Design review of a minibinder against an AMIN-like domain

The starting design is a helical minibinder of 68 residues, and the prediction finds no reliable way to seat it on its target, an AMIN-like domain-containing protein from a Gemmatimonadota bacterium. Every structure and outcome here comes from computation, with no laboratory measurement behind it.

Target sequence: MVPPGSQDTGFAGTTSAVHRPRPGVPPRILRAVDAKVNPGYDRVTFEFTGDSLPGYHVEYTSGPVRRCGSGDPVVVAGAGRLVVRLEPAQAHDERGNAMFTERDRTLGLPAVKDMKLVCDFEGQVEWVLGVAVAGPYRVSELAGPARLVLDVRHGR

Starting binder sequence: DFRAYMDEVRRDNPDFDPALFRAVERFYLRRRGLPGGRAAVRRFLAMLAREHPRHRAILERLAAFLRQ

Predicted starting complex, target first:
């Protein structure tokens, strides 16, 4: 029987900002970001070292996207720009090594078209996702290892 | 002494971003006197030079001081 799973694309999600501050923790090291297609949504997973997450702030922006260090404009694909700001966090280790050599990744998934690392400075890490439309998303937290999970719903 | 050199560079380059100096100073102080600490600070400075190209020359001078 195929269709018990035909409803597995359903989640309400939000288009409003999601904020979860976590002040007073040491900066968490973001070691990986992965993106995969699922039935009805694309999943982007932000994986950290250790067992705890930083604070996070997720929101759509209509403003220009720029790299925080250089000020250079960043072109982001799609009609929506979903900003994921991680704080306190860093995308480099305690030995001074950058965790991401490829800052601009073209994904071409149904919802998430690309993702761009635009900031790793002053305890803030910021990724911008270019999405096909500024549609509903949901945020969840997983353990073992600590992961922030961002599901962006497919459009019709 | 790297910190004294940083203070000299700060005085001589008033347009250099003070947030960058604070970030380098903080990273250095956590590494001062530790094995591999100078190399870690040099790598951090190289990363910052890529991230902040308007300040690349100064950041590279700071890194070069640590090779001496």
């Amino acid at each position: 029987m195929v269709p018990p799973g035909s409803q597995d694309t359903g989640f309400a999600g939000t288009t409003s900002a999601v904020h979860r501050p976590r002040p007073g923790v040491p900066p968490r090291i973001l070691r990986a970001v992965d993106a995969k297609v699922n039935p009805g949504y694309d999943r982007v997973t932000f994986e950290f070292t250790g067992d705890s997450l930083p604070g996070y702030h997720v929101e759509y922006t209509s403003g220009p996207v720029r790299r925080c260090g250089s000020g250079d404009p960043v072109v982001v694909a799609g009609a929506g720009r979903l900003v994921v700001r991680l704080e306190p966090a860093q995308a480099h280790d305690e030995r001074g090594n950058a965790m991401f050599t490829e800052r601009d990744r073209t994904l071409g998934l149904p919802a998430v078209k690309d993702m761009k690392l635009v900031c790793d400075f002053e305890g803030q890490v910021e990724w911008v996702l270019g999405v096909a439309v500024a549609g509903p998303y949901r945020v969840s937290e997983l353990a073992g290892p600590a992961r922030l999970v961002l599901d962006v719903r497919h459009g019709r | 002494d790297f910190r004294a050199y940083m203070d000299e560079v700060r005085r001589d380059n008033p347009d250099f971003d003070p947030a960058l100096f604070r970030a380098v100073e903080r990273f250095y102080l956590r590494r001062r006197g530790l094995p591999g600490g100078r190399a870690a600070v040099r790598r951090f400075l190289a990363m910052l030079a890529r991230e902040h190209p308007r300040h690349r020359a100064i950041l590279e001078r700071l890194a070069a001081f640590l090779r001496q």

The first variant, P53G, replaces a loop proline of the binder that has no assignable target partner. It comes out behind the start in the prediction, and the placement stays uncertain. Glycine frees a backbone that proline restrains, which may loosen the loop.

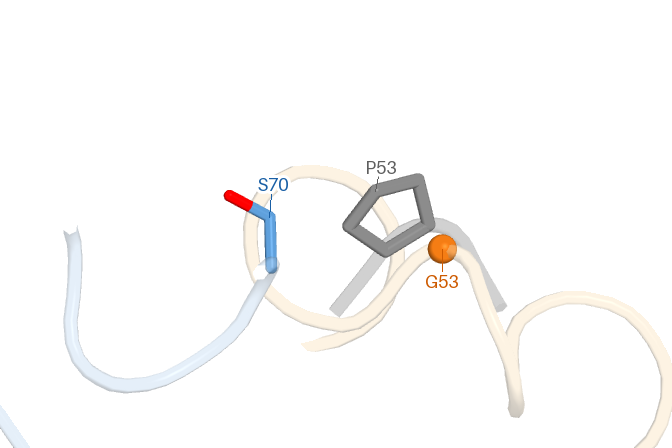
P53G near target Ser70, with the old side chain in gray, the new residue in orange and target residues in blue. Only one of the repeated predictions is pictured each time, with dashes for its possible hydrogen bonds; the text goes by what most predictions agree on, which may be fewer bonds.

L48F, again made on the start, changes a leucine in the binder's third helix whose contacts are likewise unknown. It is predicted to impair binding. The larger aromatic ring brings no settled binding mode, so contacts cannot explain the loss.

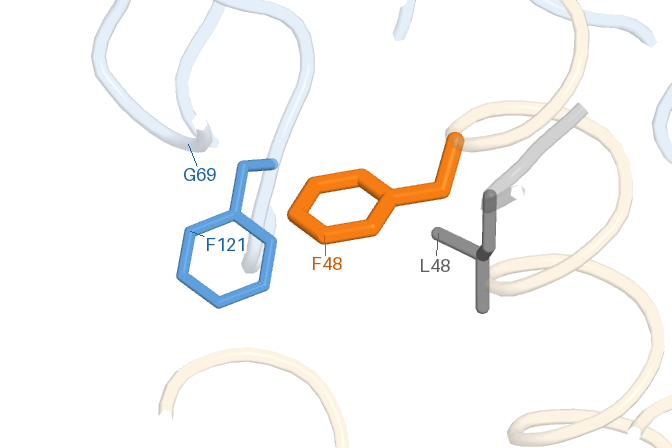
L48F with target Gly69 and Phe121.

F44N replaces Phe44, a turn earlier on that helix and also without a defined partner. The change is expected to reduce affinity. The complex remains ill defined, and a small amide may give up useful hydrophobic packing.

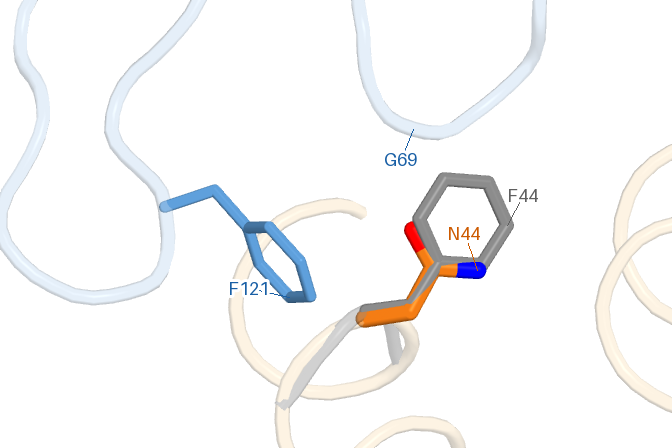
F44N with target Gly69 and Phe121, the old binder overlaid on the new pose.

A23R puts arginine in the binder's second helix, in place of an alanine with no established contact. It is predicted to be deleterious. The binder still has no dependable position from which to infer a cause.

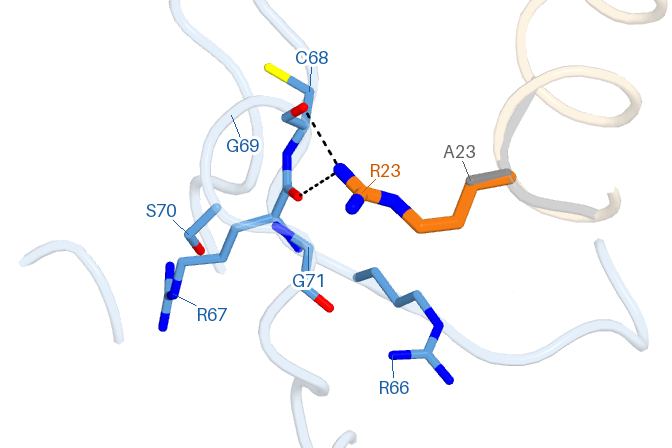
A23R with target Arg66 through Gly71, the old binder overlaid on the new pose.

H55S exchanges a binder loop histidine, its partners equally undefined, for serine. The variant comes out far ahead in the prediction and becomes the best design so far. The binder now has a defined seat, yet Ser55 makes no consistent contact with the target. The benefit is probably indirect: a small polar residue may let the loop after the third helix adopt a more suitable shape.

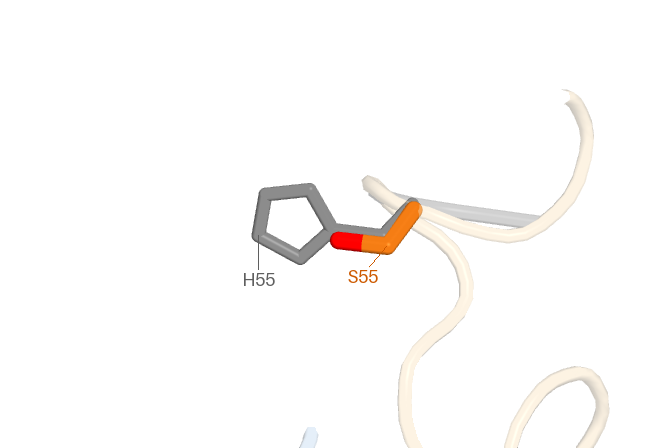
H55S, with no target residue close enough to draw.

With Ser55 carried forward, F44R replaces the third-helix ring that rests against target His92. It is predicted to be highly damaging. Arg44 still lies against His92 and hydrogen bonds to it and to the backbone of target Asp120, but the binder shifts. The added polar bonds apparently do not make up for the aromatic ring.

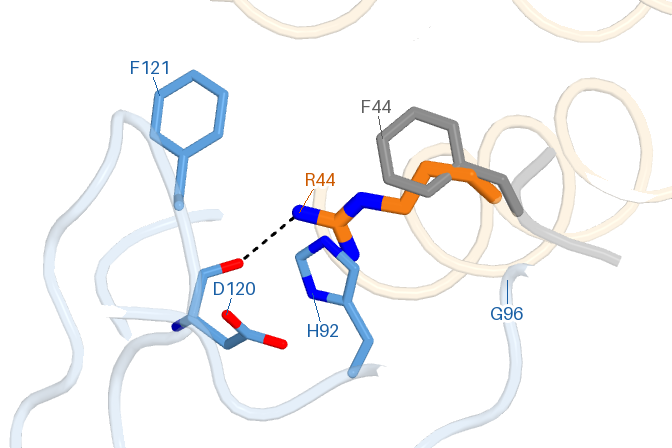
F44R with target His92, Gly96, Asp120 and Phe121.

A19R lengthens a second-helix alanine that touches target Phe121. It is expected to enhance affinity, making A19R/H55S the best design so far. Arg19 keeps the Phe121 contact and also reaches target Glu122. Its long side chain probably covers more surface, and its charge may suit the nearby acid, although no salt bridge is modelled between them.

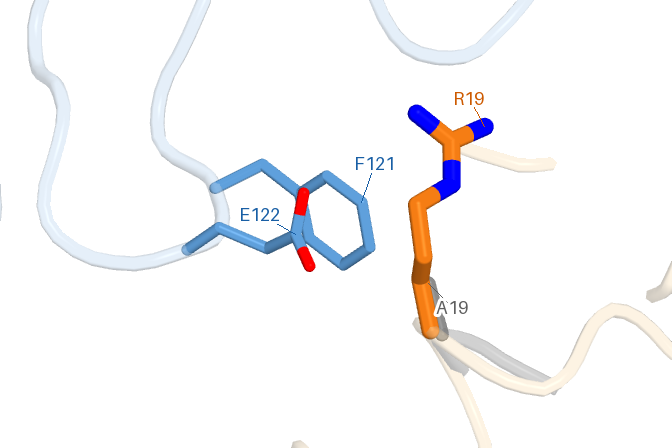
A19R with target Phe121 and Glu122.

F44R is now tried on A19R/H55S, where binder Phe44 again leans on target His92. It is predicted to impair binding. Arg44 makes the same contacts as before and adds a salt bridge to target Asp120. Binder Ala23 and Met47 gain contacts with target Phe121 and Asn97 respectively, and binder Glu51 no longer sits near the like charge of Asp120. These apparent gains do not explain the result. Together with F44N, it suggests that position 44 needs hydrophobic bulk, perhaps for the binder's own fold as well.

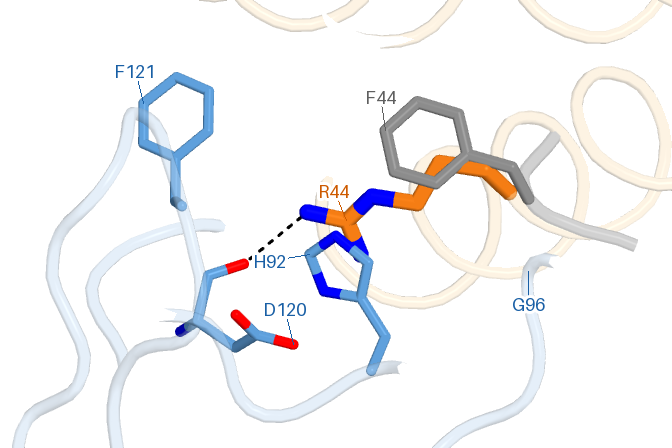
F44R with target His92, Gly96, Asp120 and Phe121.

R19S shortens the binder arginine that lies across target Phe121 and Glu122. It is expected to reduce affinity sharply. Ser19 touches only Phe121, which is consistent with arginine's reach being valuable.

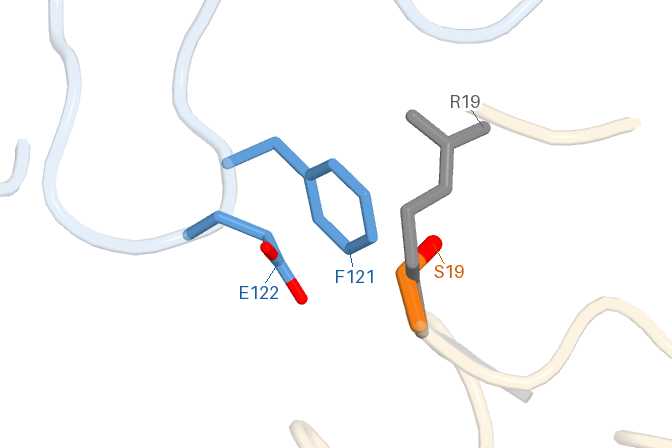
R19S with target Phe121 and Glu122.

F27Y adds a hydroxyl to a second-helix ring that sits against target Glu94. The variant falls far behind in the prediction, and the binder can no longer be placed reliably. The hydroxyl may crowd the target loop or be buried without a hydrogen-bond partner.

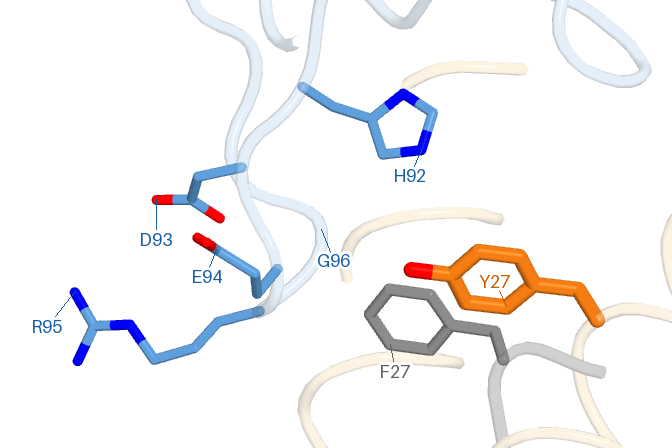
F27Y with target His92 through Gly96.

E51A removes an acid from the end of the third helix. Binder Glu51 forms a backbone-to-backbone hydrogen bond with target Ser70, while its charge lies close to that of target Asp120. The change is predicted to be strongly deleterious, and the binding mode becomes uncertain. Any relief of repulsion seems to be outweighed by something else the glutamate supplies.

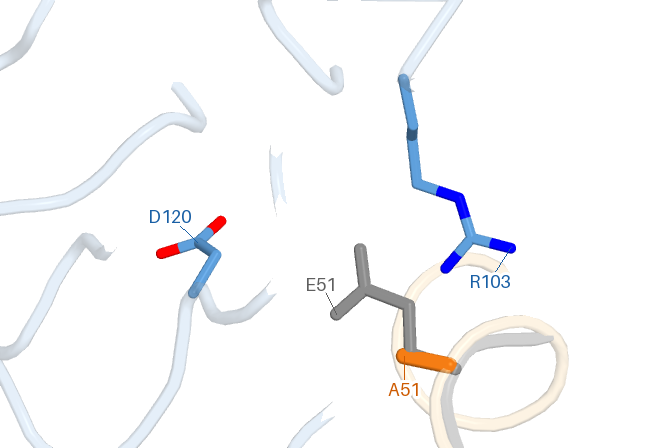
E51A with target Arg103 and Asp120, the variant overlaid on the earlier pose.

E51L puts a larger hydrophobic residue in place of the same glutamate, beside target Ser70 and Asp120. It is predicted to impair binding severely, again leaving no trustworthy placement. Alanine and leucine both suit helices and could keep a backbone bond, so the carboxylate itself may matter. Attraction to nearby target Arg103 is conceivable, but the modelled contacts do not establish it.

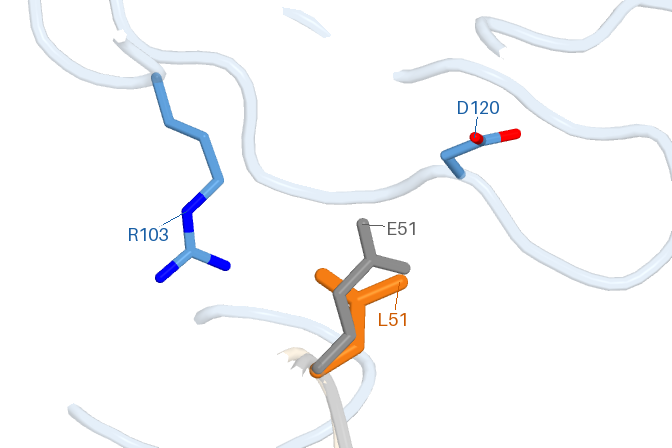
E51L with target Arg103 and Asp120, the variant overlaid on the earlier pose.

R43Q alters a third-helix arginine that lies along a target loop, touching Gly96 and hydrogen bonding to Asn97 and the backbone of Arg95. A large drop in affinity is expected, and the binder loses its defined seat. Glutamine is shorter and neutral, and probably cannot span the same partners.

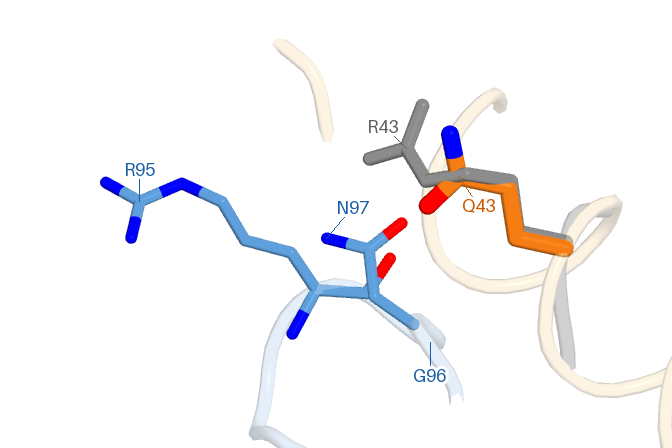
R43Q with target Arg95, Gly96 and Asn97, the variant overlaid on the earlier pose.

L62M changes a leucine in the binder's fourth helix that has no lasting contact with the target. It is predicted to be neutral and is not kept. Met62 also stays off the interface, though binder Arg43 now comes near the like charge of target Arg95. A similar hydrophobic side chain probably serves equally well here.

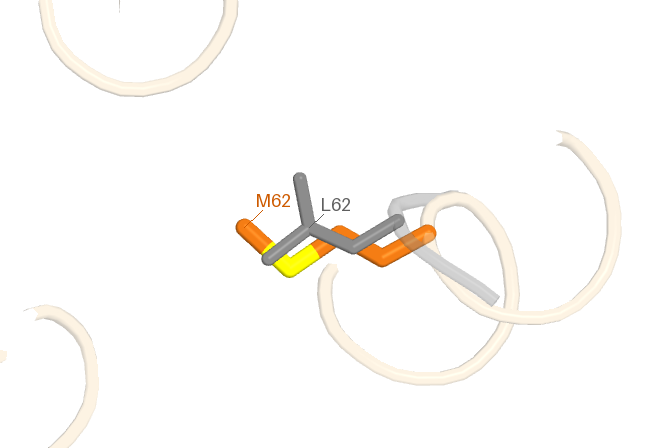
L62M, with no target residue close enough to draw.

R19H returns to the binder arginine that covers target Phe121 and Glu122. The variant comes out far behind in the prediction. His19 touches both residues and even hydrogen bonds to Glu122, so lost contacts are not the explanation. Histidine is mostly uncharged at neutral pH, and the position may favor the combination of length and positive charge that alanine and serine also lack.

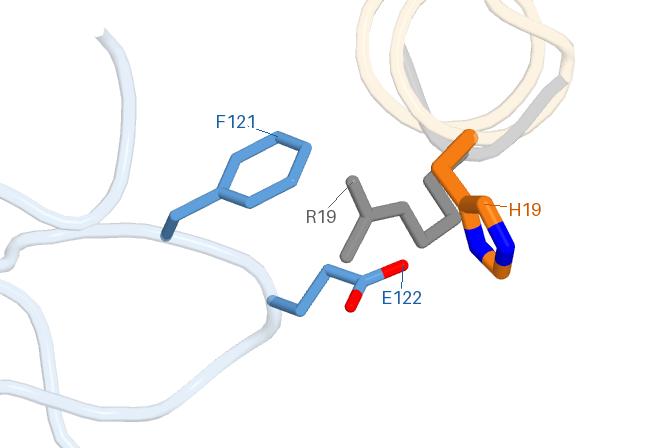
R19H with target Phe121 and Glu122.

H52R replaces the loop histidine just past the third helix, which nestles against target Gly69 and Phe121. It is predicted to be very damaging, and no clear binding mode remains. A compact ring may fit between these residues where a long, charged side chain cannot.

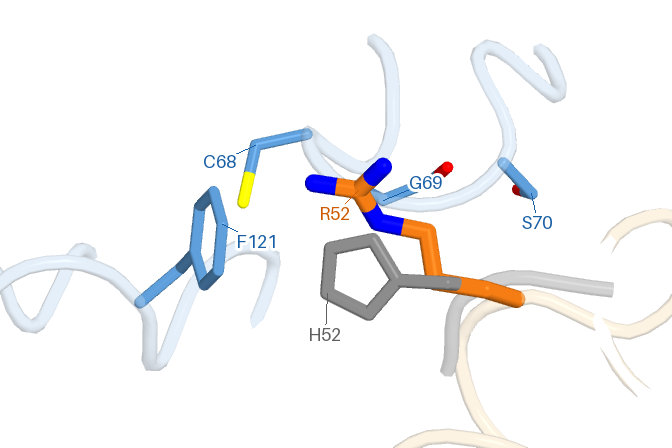
H52R with target Cys68, Gly69, Ser70 and Phe121, the variant overlaid on the earlier pose.

The best design overall is A19R/H55S, which is far ahead of the start in the prediction and has a confidently modelled interface.

Final binder sequence: DFRAYMDEVRRDNPDFDPRLFRAVERFYLRRRGLPGGRAAVRRFLAMLAREHPRSRAILERLAAFLRQ

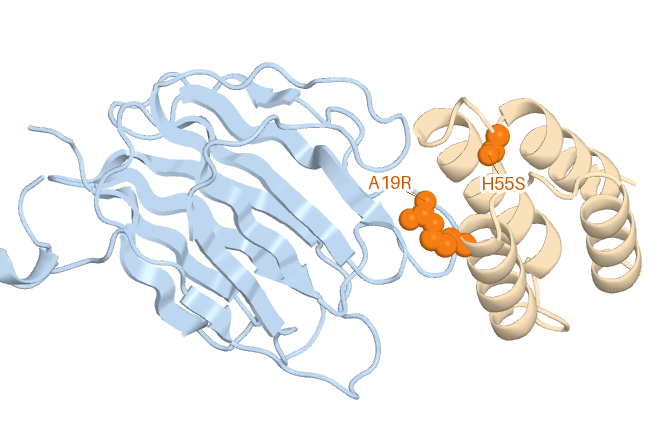
The whole final complex, with the target in pale blue, the binder in pale orange and the side chains changed by A19R/H55S as orange spheres.

The predictions favor a binder that covers target Phe121 and the loop from His92 to Ala98 with two helices. On the binder's second helix, Arg19 and Leu20 meet target Phe121, and Arg22 forms a salt bridge with target Glu122. Target Glu94 is held by packing from Phe27, a salt bridge from Arg30 and a hydrogen bond from Arg31 to its backbone. On the third helix, Ala40 touches target Arg95, Arg43 hydrogen bonds along the loop, and Phe44 and Met47 rest on target His92, with Met47 also reaching Ala98. Binder Glu51, His52 and Pro53 engage the target loop at Gly69 and Ser70. The roles of binder positions 20, 22, 30, 31, 40 and 47 rest on modelled contacts alone, since no variant tests them.

Among the binder side chains tried, the predictions prefer arginine at 19 and 43, phenylalanine at 27 and 44, glutamate at 51, histidine at 52 and, off the interface, serine at 55. They disfavor shortening those arginines, making those phenylalanine sites polar, putting arginine at 52, or making Glu51 nonpolar merely because it lies near an acid. Ala23, Leu48 and Pro53 are also preferred, though only tested before the binder has a defined seat. Extra hydrogen bonds or salt bridges are a poor guide on their own, since at positions 19 and 44 they accompany weaker predicted binding.